How does a small protein grip a surface that mixes oily side chains with charged ones? That is the problem posed by this site on a bacterial cyclic nucleotide-binding domain-containing protein, where helices bearing leucine, phenylalanine and arginine lie beside a few loops. The binder is a 73-residue miniprotein that presents two helices. All structures and effects here are computed, with a structure prediction model's rating of the interface standing in for measurement.

Target sequence: MDYADIISASAIAEDLTDEQIQRLAQIAIFRQFSQGDIIIKENDKTTDLFLIHEGHVSVEIKRFPYDAASQPFLLIKTKGLVGEFSFIDRSPRSANVRAHDKVTCLILPGDKLESLIQGDYEIGFLLMRNMARLLAARIRGANLELRNQLIW

Starting binder: RKPTKEDHKEMFKEFIKEIFDELDNILKDLFKEVKKKGKNPKIKEKVFKFALKQKKKVYKFLINFYYLLFKND

Predicted complex (target, then binder):
Amino acid sequence: MDYADIISASAIAEDLTDEQIQRLAQIAIFRQFSQGDIIIKENDKTTDLFLIHEGHVSVEIKRFPYDAASQPFLLIKTKGLVGEFSFIDRSPRSANVRAHDKVTCLILPGDKLESLIQGDYEIGFLLMRNMARLLAARIRGANLELRNQLIW
Amino acid sequence: RKPTKEDHKEMFKEFIKEIFDELDNILKDLFKEVKKKGKNPKIKEKVFKFALKQKKKVYKFLINFYYLLFKND
């Protein structure tokens, strides 16, 4: 399995050169998870970024963070990128991320990815742009789901 | 000419503005449709609060990304 091919096919790789993709591939670690496995545990202080290659993950999100009691989870099935917020701000993981089915992914260690980005403003800009576009698309998709619930 | 560090800062600021404008437009369109078609006031309020919270998360993400890149000067 060629890690560069996995990265090149991802949304974060748009407009990256082959050399830039190889630099990401050099720090990547391949992992597999069985259905139900915790991939990211809430409150962990890890900062790694995960590129989902095969399968889907569920993000268990609190809807009302002000409430001290147990909260309903909003499960977001996604393929692609997870873990981006803790990578950026070093905050503890805000939610569990669980394998919805059999998952394979590439892990970009947070310290190595940060060093790579801080050494090259072009790759930093492109990764930021591509991640932001992915996040905007997720908001647009979530808004469509909310509309469907309201109309029906 | 090869972009300077200051050129990259301006590129980030311009892009951040573009994404903020896009998110504002996405939310304006959602809020307009919910006001026209939404039937339940409590569901409408939850939709508004959720959408605003998601926009704020992306705002903070982009600002923190900027500081990640330029913090070590």
């Amino acid at each position: 399995m060629d890690y560069a091919d996995i990265i090149s096919a991802s949304a974060i790789a748009e407009d990256l050169t082959d050399e830039q993709i190889q630099r990401l591939a050099q720090i990547a670690i391949f992992r597999q998870f069985s259905q139900g496995d915790i991939i990211i545990k809430e409150n962990d202080k890890t900062t790694d970024l995960f590129l989902i290659h095969e399968g889907h993950v569920s993000v268990e999100i609190k809807r009302f963070p002000y409430d001290a009691a147990s909260q309903p989870f909003l499960l977001i099935k996604t393929k692609g990128l997870v873990g981006e917020f803790s990578f950026i701000d070093r905050s503890p993981r805000s939610a569990n991320v669980r394998a919805h089915d059999k998952v394979t992914c590439l892990i970009l260690p947070g310290d190595k990815l940060e060093s790579l980005i801080q050494g090259d403003y072009e790759i930093g800009f492109l990764l930021m742009r591509n991640m932001a576009r992915l996040l905007a698309a997720r908001i647009r998709g979530a808004n469509l789901e909310l509309r469907n619930q309201l109309i029906w | 000419r090869k972009p300077t560090k200051e050129d990259h800062k301006e590129m980030f600021k311009e892009f951040i503005k573009e994404i903020f404008d896009e998110l504002d437009n996405i939310l304006k369109d959602l809020f307009k449709e919910v006001k026209k078609k939404g039937k339940n006031p409590k569901i409408k309020e939850k939709v508004f609060k959720f959408a605003l919270k998601q926009k704020k998360k992306v705002y903070k993400f982009l600002i923190n990304f900027y500081y990640l890149l330029f913090k070590n000067d």

Each mutant is built on the best design so far and compared with it. Mutated residues belong to the binder, and the partners they touch belong to the target.

What happens with Phe12 to Met, Phe50 to Ile and Leu68 to Lys? Phe12 touches Phe125 and Met128, Phe50 touches Leu146, and Leu68 meets Phe87, Glu114 and Gln118.

Prediction: Affinity is about the same, and the starting design stays. Met12 and Ile50 keep the old partners. Lys68 adds a salt bridge to Glu114 but nears the positive Arg90, which may offset it.

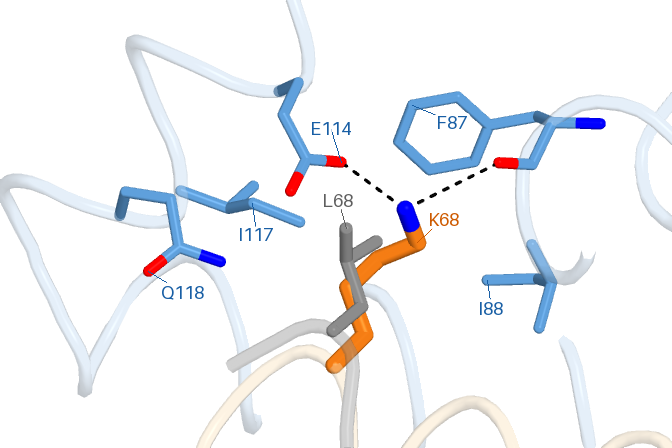
Leu68 to Lys near Phe87, Ile88 and Glu114, with the old side chain gray, the new one orange and target residues blue. These views use one predicted model apiece and draw its polar contacts as dashes; the description keeps to bonds found in a majority of the models.

Does Gly38 to Thr matter, in a loop position with no lasting target contact?

Prediction: The mutation is harmless but brings no gain. Threonine finds no partner either.

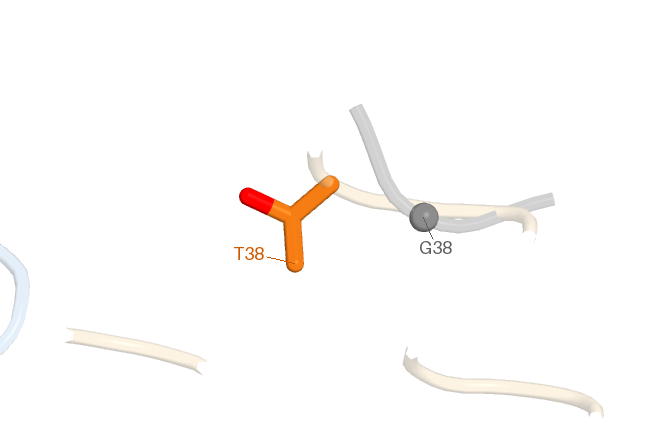
Gly38 to Thr, with no target residue close enough to draw.

What about Gln54 to Arg, where the second helix rests against Ile139?

Prediction: This mutant binds more tightly and becomes the best design so far. Arg54 keeps Ile139 and hydrogen bonds to the backbone of Arg63, while binder Lys46 and Phe50 settle against the same target loop. Arginine's extra reach probably recruits that loop into the interface.

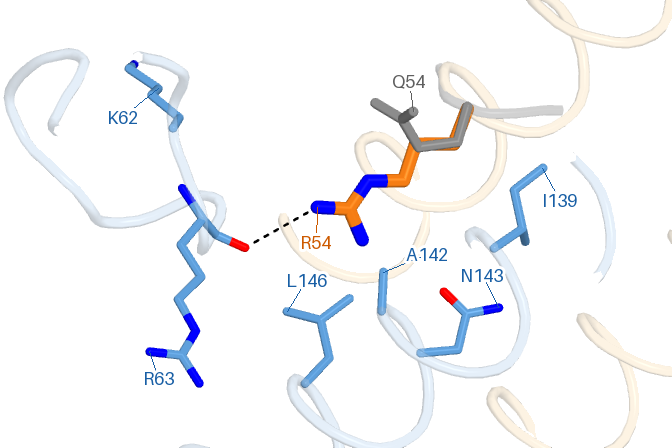
Gln54 to Arg among Arg63, Ile139 and Asn143.

How do Phe12 to Met, Ala51 to Ser and Lys57 to Arg fare together? Phe12 lies on Phe125 and Met128, Ala51 grazes Asn143, and Lys57 leans on Phe85.

Prediction: They stabilize the complex, and all three are carried forward. Met12 keeps its partners and Ser51 remains marginal, while Arg57 adds a hydrogen bond to Ser94. That bond is a plausible cause, though it is not tested separately.

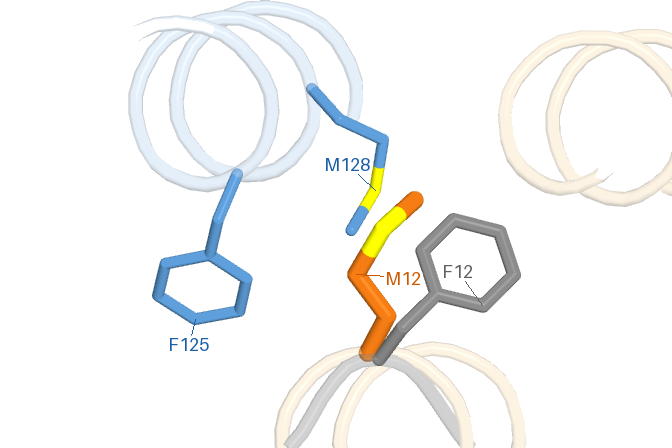
Phe12 to Met beside Phe125 and Met128.

What follows from His8 to Ile, Glu33 to Asp and Lys37 to Leu? His8 contacts Tyr121, Glu122 and Phe125, Glu33 rests on Arg147, and Lys37 only brushes Ile151.

Prediction: Affinity is higher, so this becomes the best design so far. Ile8 keeps only Tyr121, Asp33 forms a salt bridge with Arg147, and Leu37 covers Leu150, whose backbone now hydrogen bonds to binder Lys39. This end of the helix may be better anchored, but the credit cannot be divided.

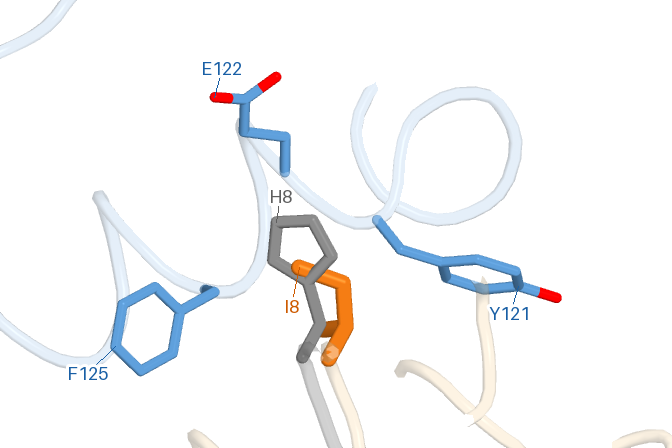
His8 to Ile near Tyr121, Glu122 and Phe125.

Consider Ile19 to Phe, Ile26 to Glu and Phe50 to Lys. The old residues touch Ala132, Arg140 and the loop from Arg63 to Pro65, respectively. What is the net effect?

Prediction: Binding is essentially unchanged, and the mutations are left behind. Phe19 adds Ala136, and Lys50 trades the loop for Leu146. Glu26 pairs with Arg140, but binder Glu22 loses that salt bridge, so gains and losses seem to cancel.

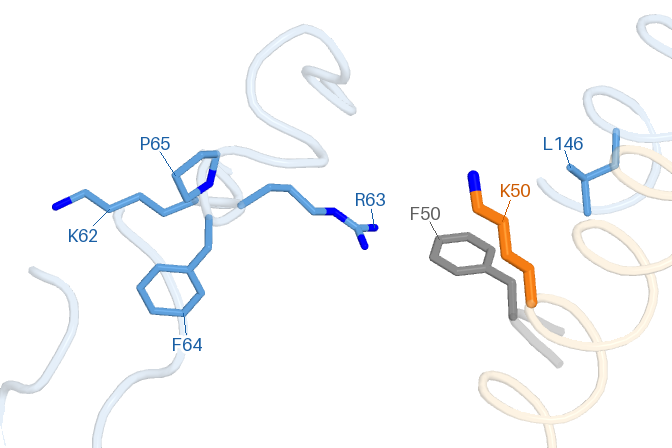
Phe50 to Lys with Arg63, Phe64, Pro65 and Leu146.

What do Leu30 to Trp, Val47 to Tyr and Phe61 to Arg do? Leu30 touches Asn143, Val47 touches Leu146, and Phe61 sits among Glu84, Phe85, Ile88, Met131 and Leu135.

Prediction: The complex is greatly destabilized, with no reliable placement of the binder, and the mutant is dropped. Burying a charge in Phe61's largely oily pocket is a likely cost, although the two new rings could also crowd the interface.

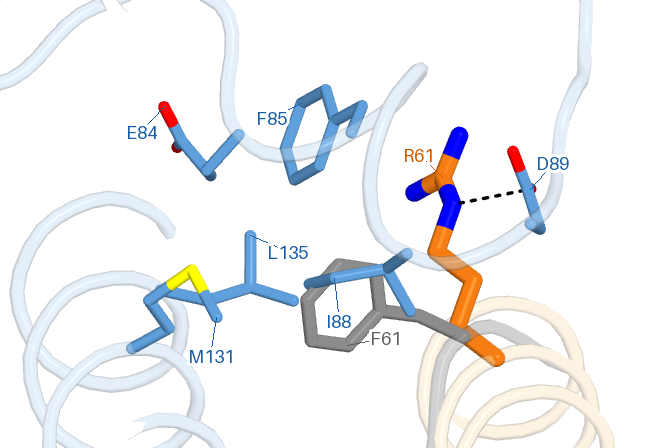
Phe61 to Arg amid Phe85, Ile88, Met131 and Leu135.

Is anything altered by Asp7 to Glu, at a position with no steady partner?

Prediction: Affinity holds level, and Asp7 stays. Glutamate keeps the charge and likewise makes no sustained contact.

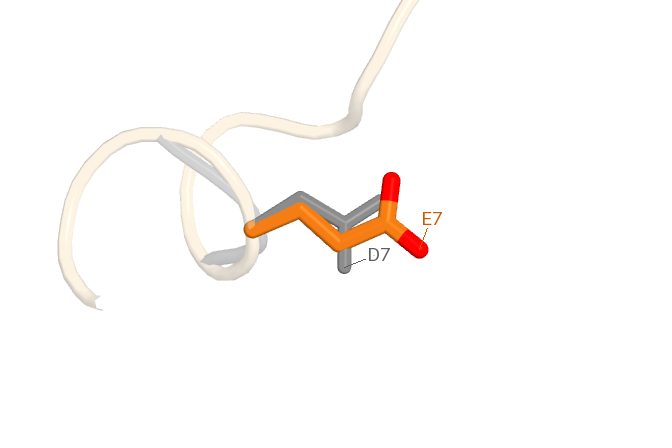
Asp7 to Glu, with no target residue in drawing range.

How does the binder respond to Phe50 to Ser, Phe70 to Leu and Lys71 to Ala? Phe50 lies against Arg63, Phe64 and Pro65, Phe70 touches Tyr121, and Lys71 forms a salt bridge with Glu114.

Prediction: It binds far more weakly, so none is kept. Leu70 still meets Tyr121, but Ser50 and Ala71 lose touch with the target. Isoleucine and lysine at position 50 could reach Leu146, whereas serine may be too short. The lost salt bridge may contribute too.

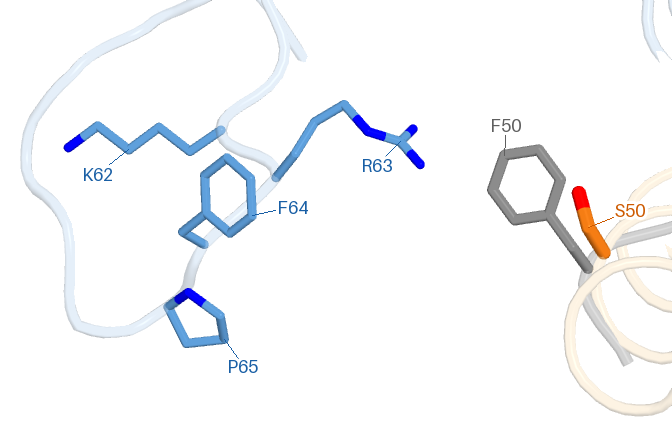
Phe50 to Ser beside Arg63, Phe64 and Pro65.

And Leu37 to Met, Arg54 to Phe and Leu69 to Trp? Leu37 covers Leu150, Arg54 links Arg63 and Ile139, and Leu69 nestles against Ile117, Tyr121 and Gly124.

Prediction: This is a much poorer binder, with no dependable bound structure, and it is discarded. Phenylalanine cannot make arginine's side-chain hydrogen bond, and tryptophan may not fit against Gly124. Either could be responsible.

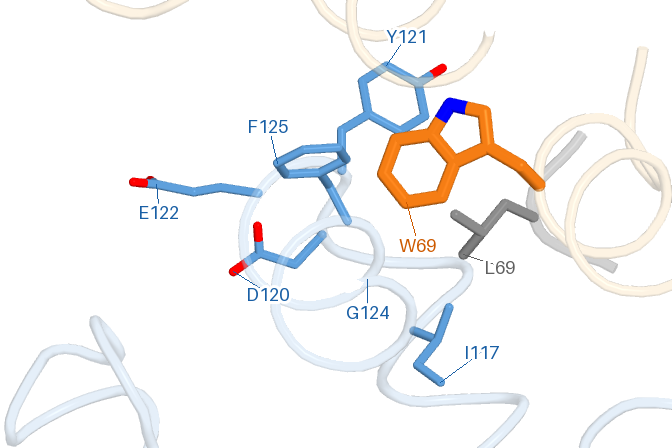
Leu69 to Trp near Ile117, Tyr121 and Gly124.

What does Ile19 to Phe do alone, where isoleucine contacts Ala132?

Prediction: It is harmless, without earning a place. The ring adds Ala136 while binder Leu23 loses it, which suggests that contact is merely redistributed.

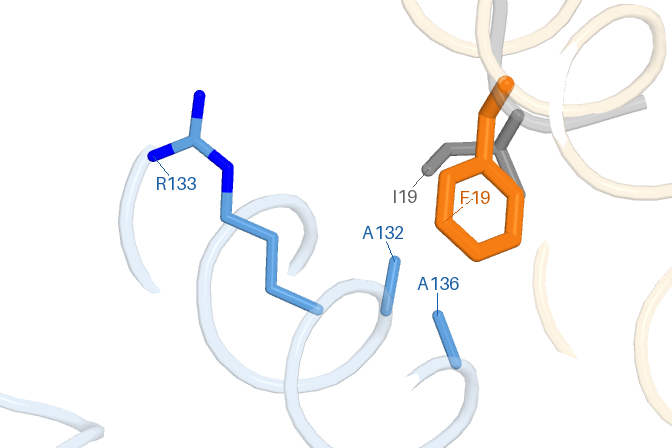
Ile19 to Phe by Ala132, Arg133 and Ala136.

Where do Met11 to Tyr, Met12 to Asp and Val58 to Phe lead? Both methionines touch Phe125, Met12 also touches Met128, and Val58 meets Leu135.

Prediction: Affinity is far lower, and the mutant is set aside. Its bound position is too uncertain to assign contacts. Position 12 accepts oily phenylalanine or methionine, so a charge there is suspect, as is the added bulk at 58.

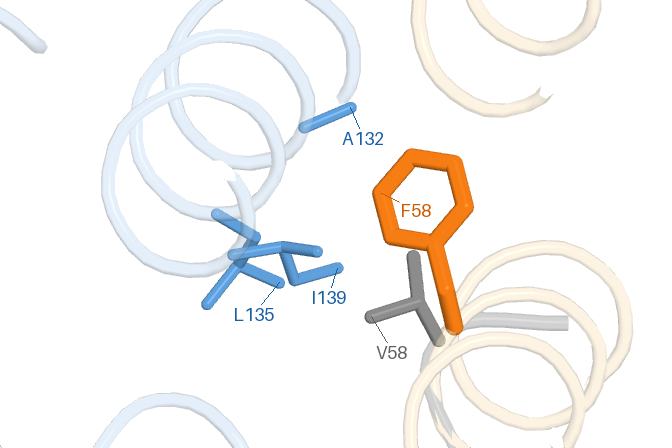
Val58 to Phe near Ala132, Leu135 and Ile139.

Does the target notice Leu52 to Tyr, given that this leucine has no regular contact with it?

Prediction: Binding barely moves, and leucine remains. Tyrosine makes no steady contact either, which probably explains the indifference.

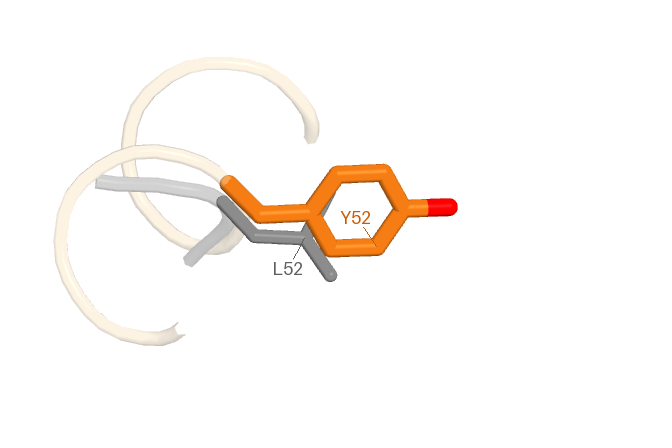
Leu52 to Tyr, with no target residue near enough to show.

What comes of Phe15 to Tyr, Glu22 to Asp and Lys71 to Glu? Phe15 spans Met128, Arg129, Ala132 and Arg133, while Glu22 and Lys71 form salt bridges with Arg140 and Glu114, respectively.

Prediction: The combination is harmful and is not adopted. Asp22 keeps its bridge, but Tyr15 loses Ala132 and Arg133, and Glu71 no longer pairs with Glu114. Looser packing and the reversed charge may both count.

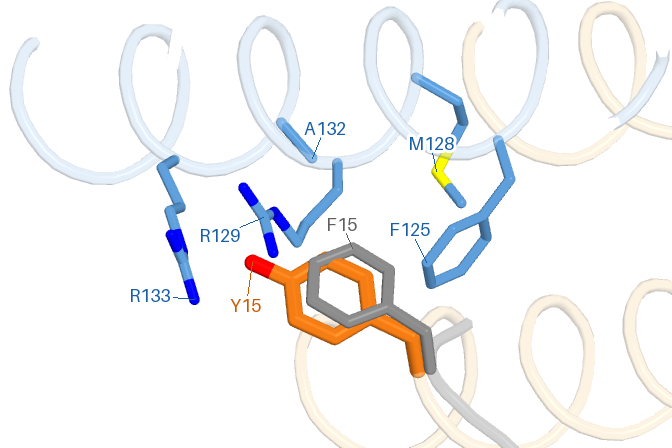
Phe15 to Tyr alongside Met128, Arg129, Ala132 and Arg133.

How about Ile26 to Glu, Lys39 to Gly and Phe50 to Ile? Ile26 touches Arg140, Lys39 holds Leu150, and Phe50 rests on the loop from Arg63 to Pro65.

Prediction: Affinity is comparable, so the best design so far stands. Glu26 gains a salt bridge to Arg140, Gly39 releases Leu150, and Ile50 shifts to Leu146. The new contacts may make up for the lost ones.

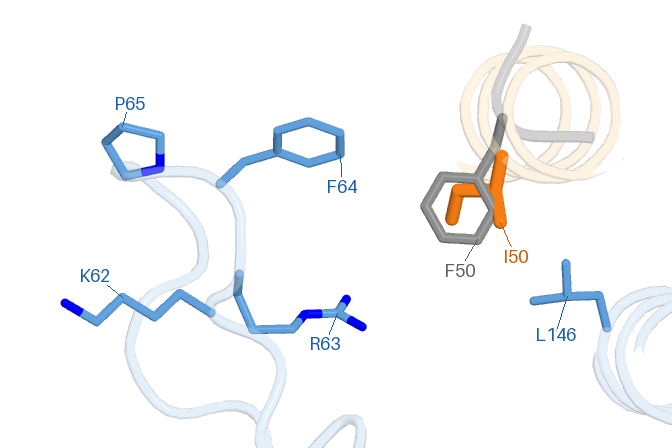
Phe50 to Ile with Phe64, Pro65 and Leu146.

What is the effect of Lys46 to Arg, Arg57 to Thr and Phe65 to Ile? Binder Lys46 touches target Pro65, Arg57 engages Phe85 and Ser94, and binder Phe65 sits among Ile88, Ile117, Leu127 and Met128.

Prediction: Binding is much weaker, no trustworthy arrangement emerges, and the mutant is dropped. Isoleucine may underfill the ring's pocket, and threonine is probably too short for Arg57's partners, but the effects cannot be separated.

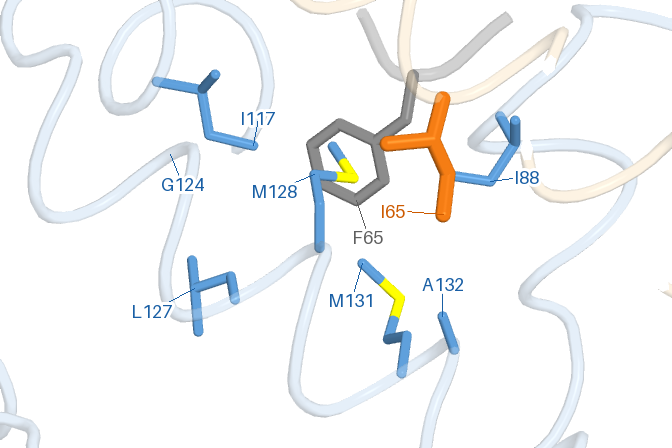
Phe65 to Ile among Ile88, Ile117, Leu127 and Met128.

What happens with Ile26 to Arg alone, where isoleucine lies against Arg140?

Prediction: The mutant binds more weakly, and isoleucine stays. Arg26 hydrogen bonds to the backbone of Ala136 but places a positive charge beside Arg140. Repulsion is the likely reason, consistent with glutamate being tolerated here in other mutants.

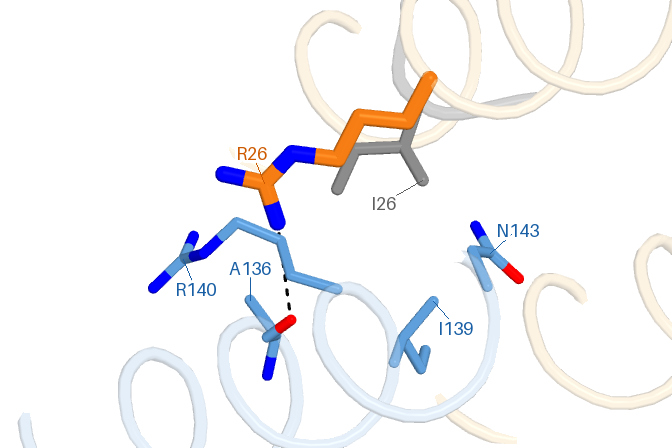
Ile26 to Arg near Ala136 and Arg140.

The best design overall carries His8 to Ile, Phe12 to Met, Glu33 to Asp, Lys37 to Leu, Ala51 to Ser, Gln54 to Arg and Lys57 to Arg. It is predicted to bind far more tightly than the starting design, with a confidently modelled interface.

Its sequence: RKPTKEDIKEMMKEFIKEIFDELDNILKDLFKDVKKLGKNPKIKEKVFKFSLKRKKRVYKFLINFYYLLFKND

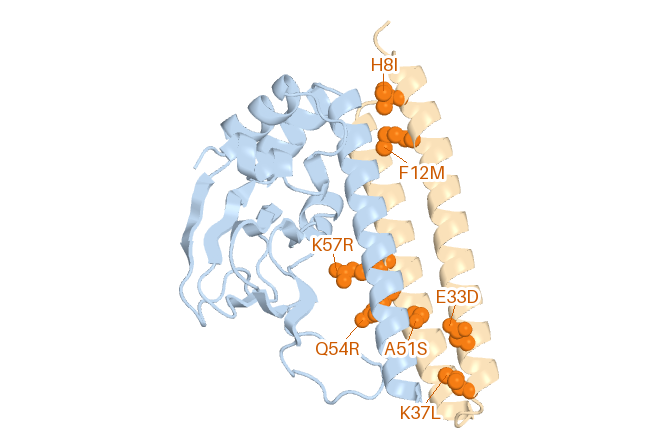
The whole final complex, with the target pale blue, the binder pale orange and side chains that differ from the start as orange spheres.

What does this target want? The predictions favor an oily center of well-fitted side chains. Binder Phe61 and Phe65 occupy the pockets around target Ile88, Met12 and Phe15 cover Met128, and Val58 and Leu69 sit against Leu135 and Gly124. Charge or altered size in this region accompanies large predicted losses, though always alongside other mutations.

Around that center, the predictions favor polar residues with matching partners. Arg54, which reaches the backbone of target Arg63, is the one gain shown in isolation. Arg57 toward Ser94, acids at 22 and 33 toward Arg140 and Arg147, and Lys71 toward Glu114 have less direct support, as does Leu37 on Leu150. Position 50 appears to need enough length to reach the loop or Leu146, while the changes tried at 7, 38 and 52 matter little. The predictions argue against a positive charge at 26, and an added salt bridge or contact does not by itself raise predicted affinity.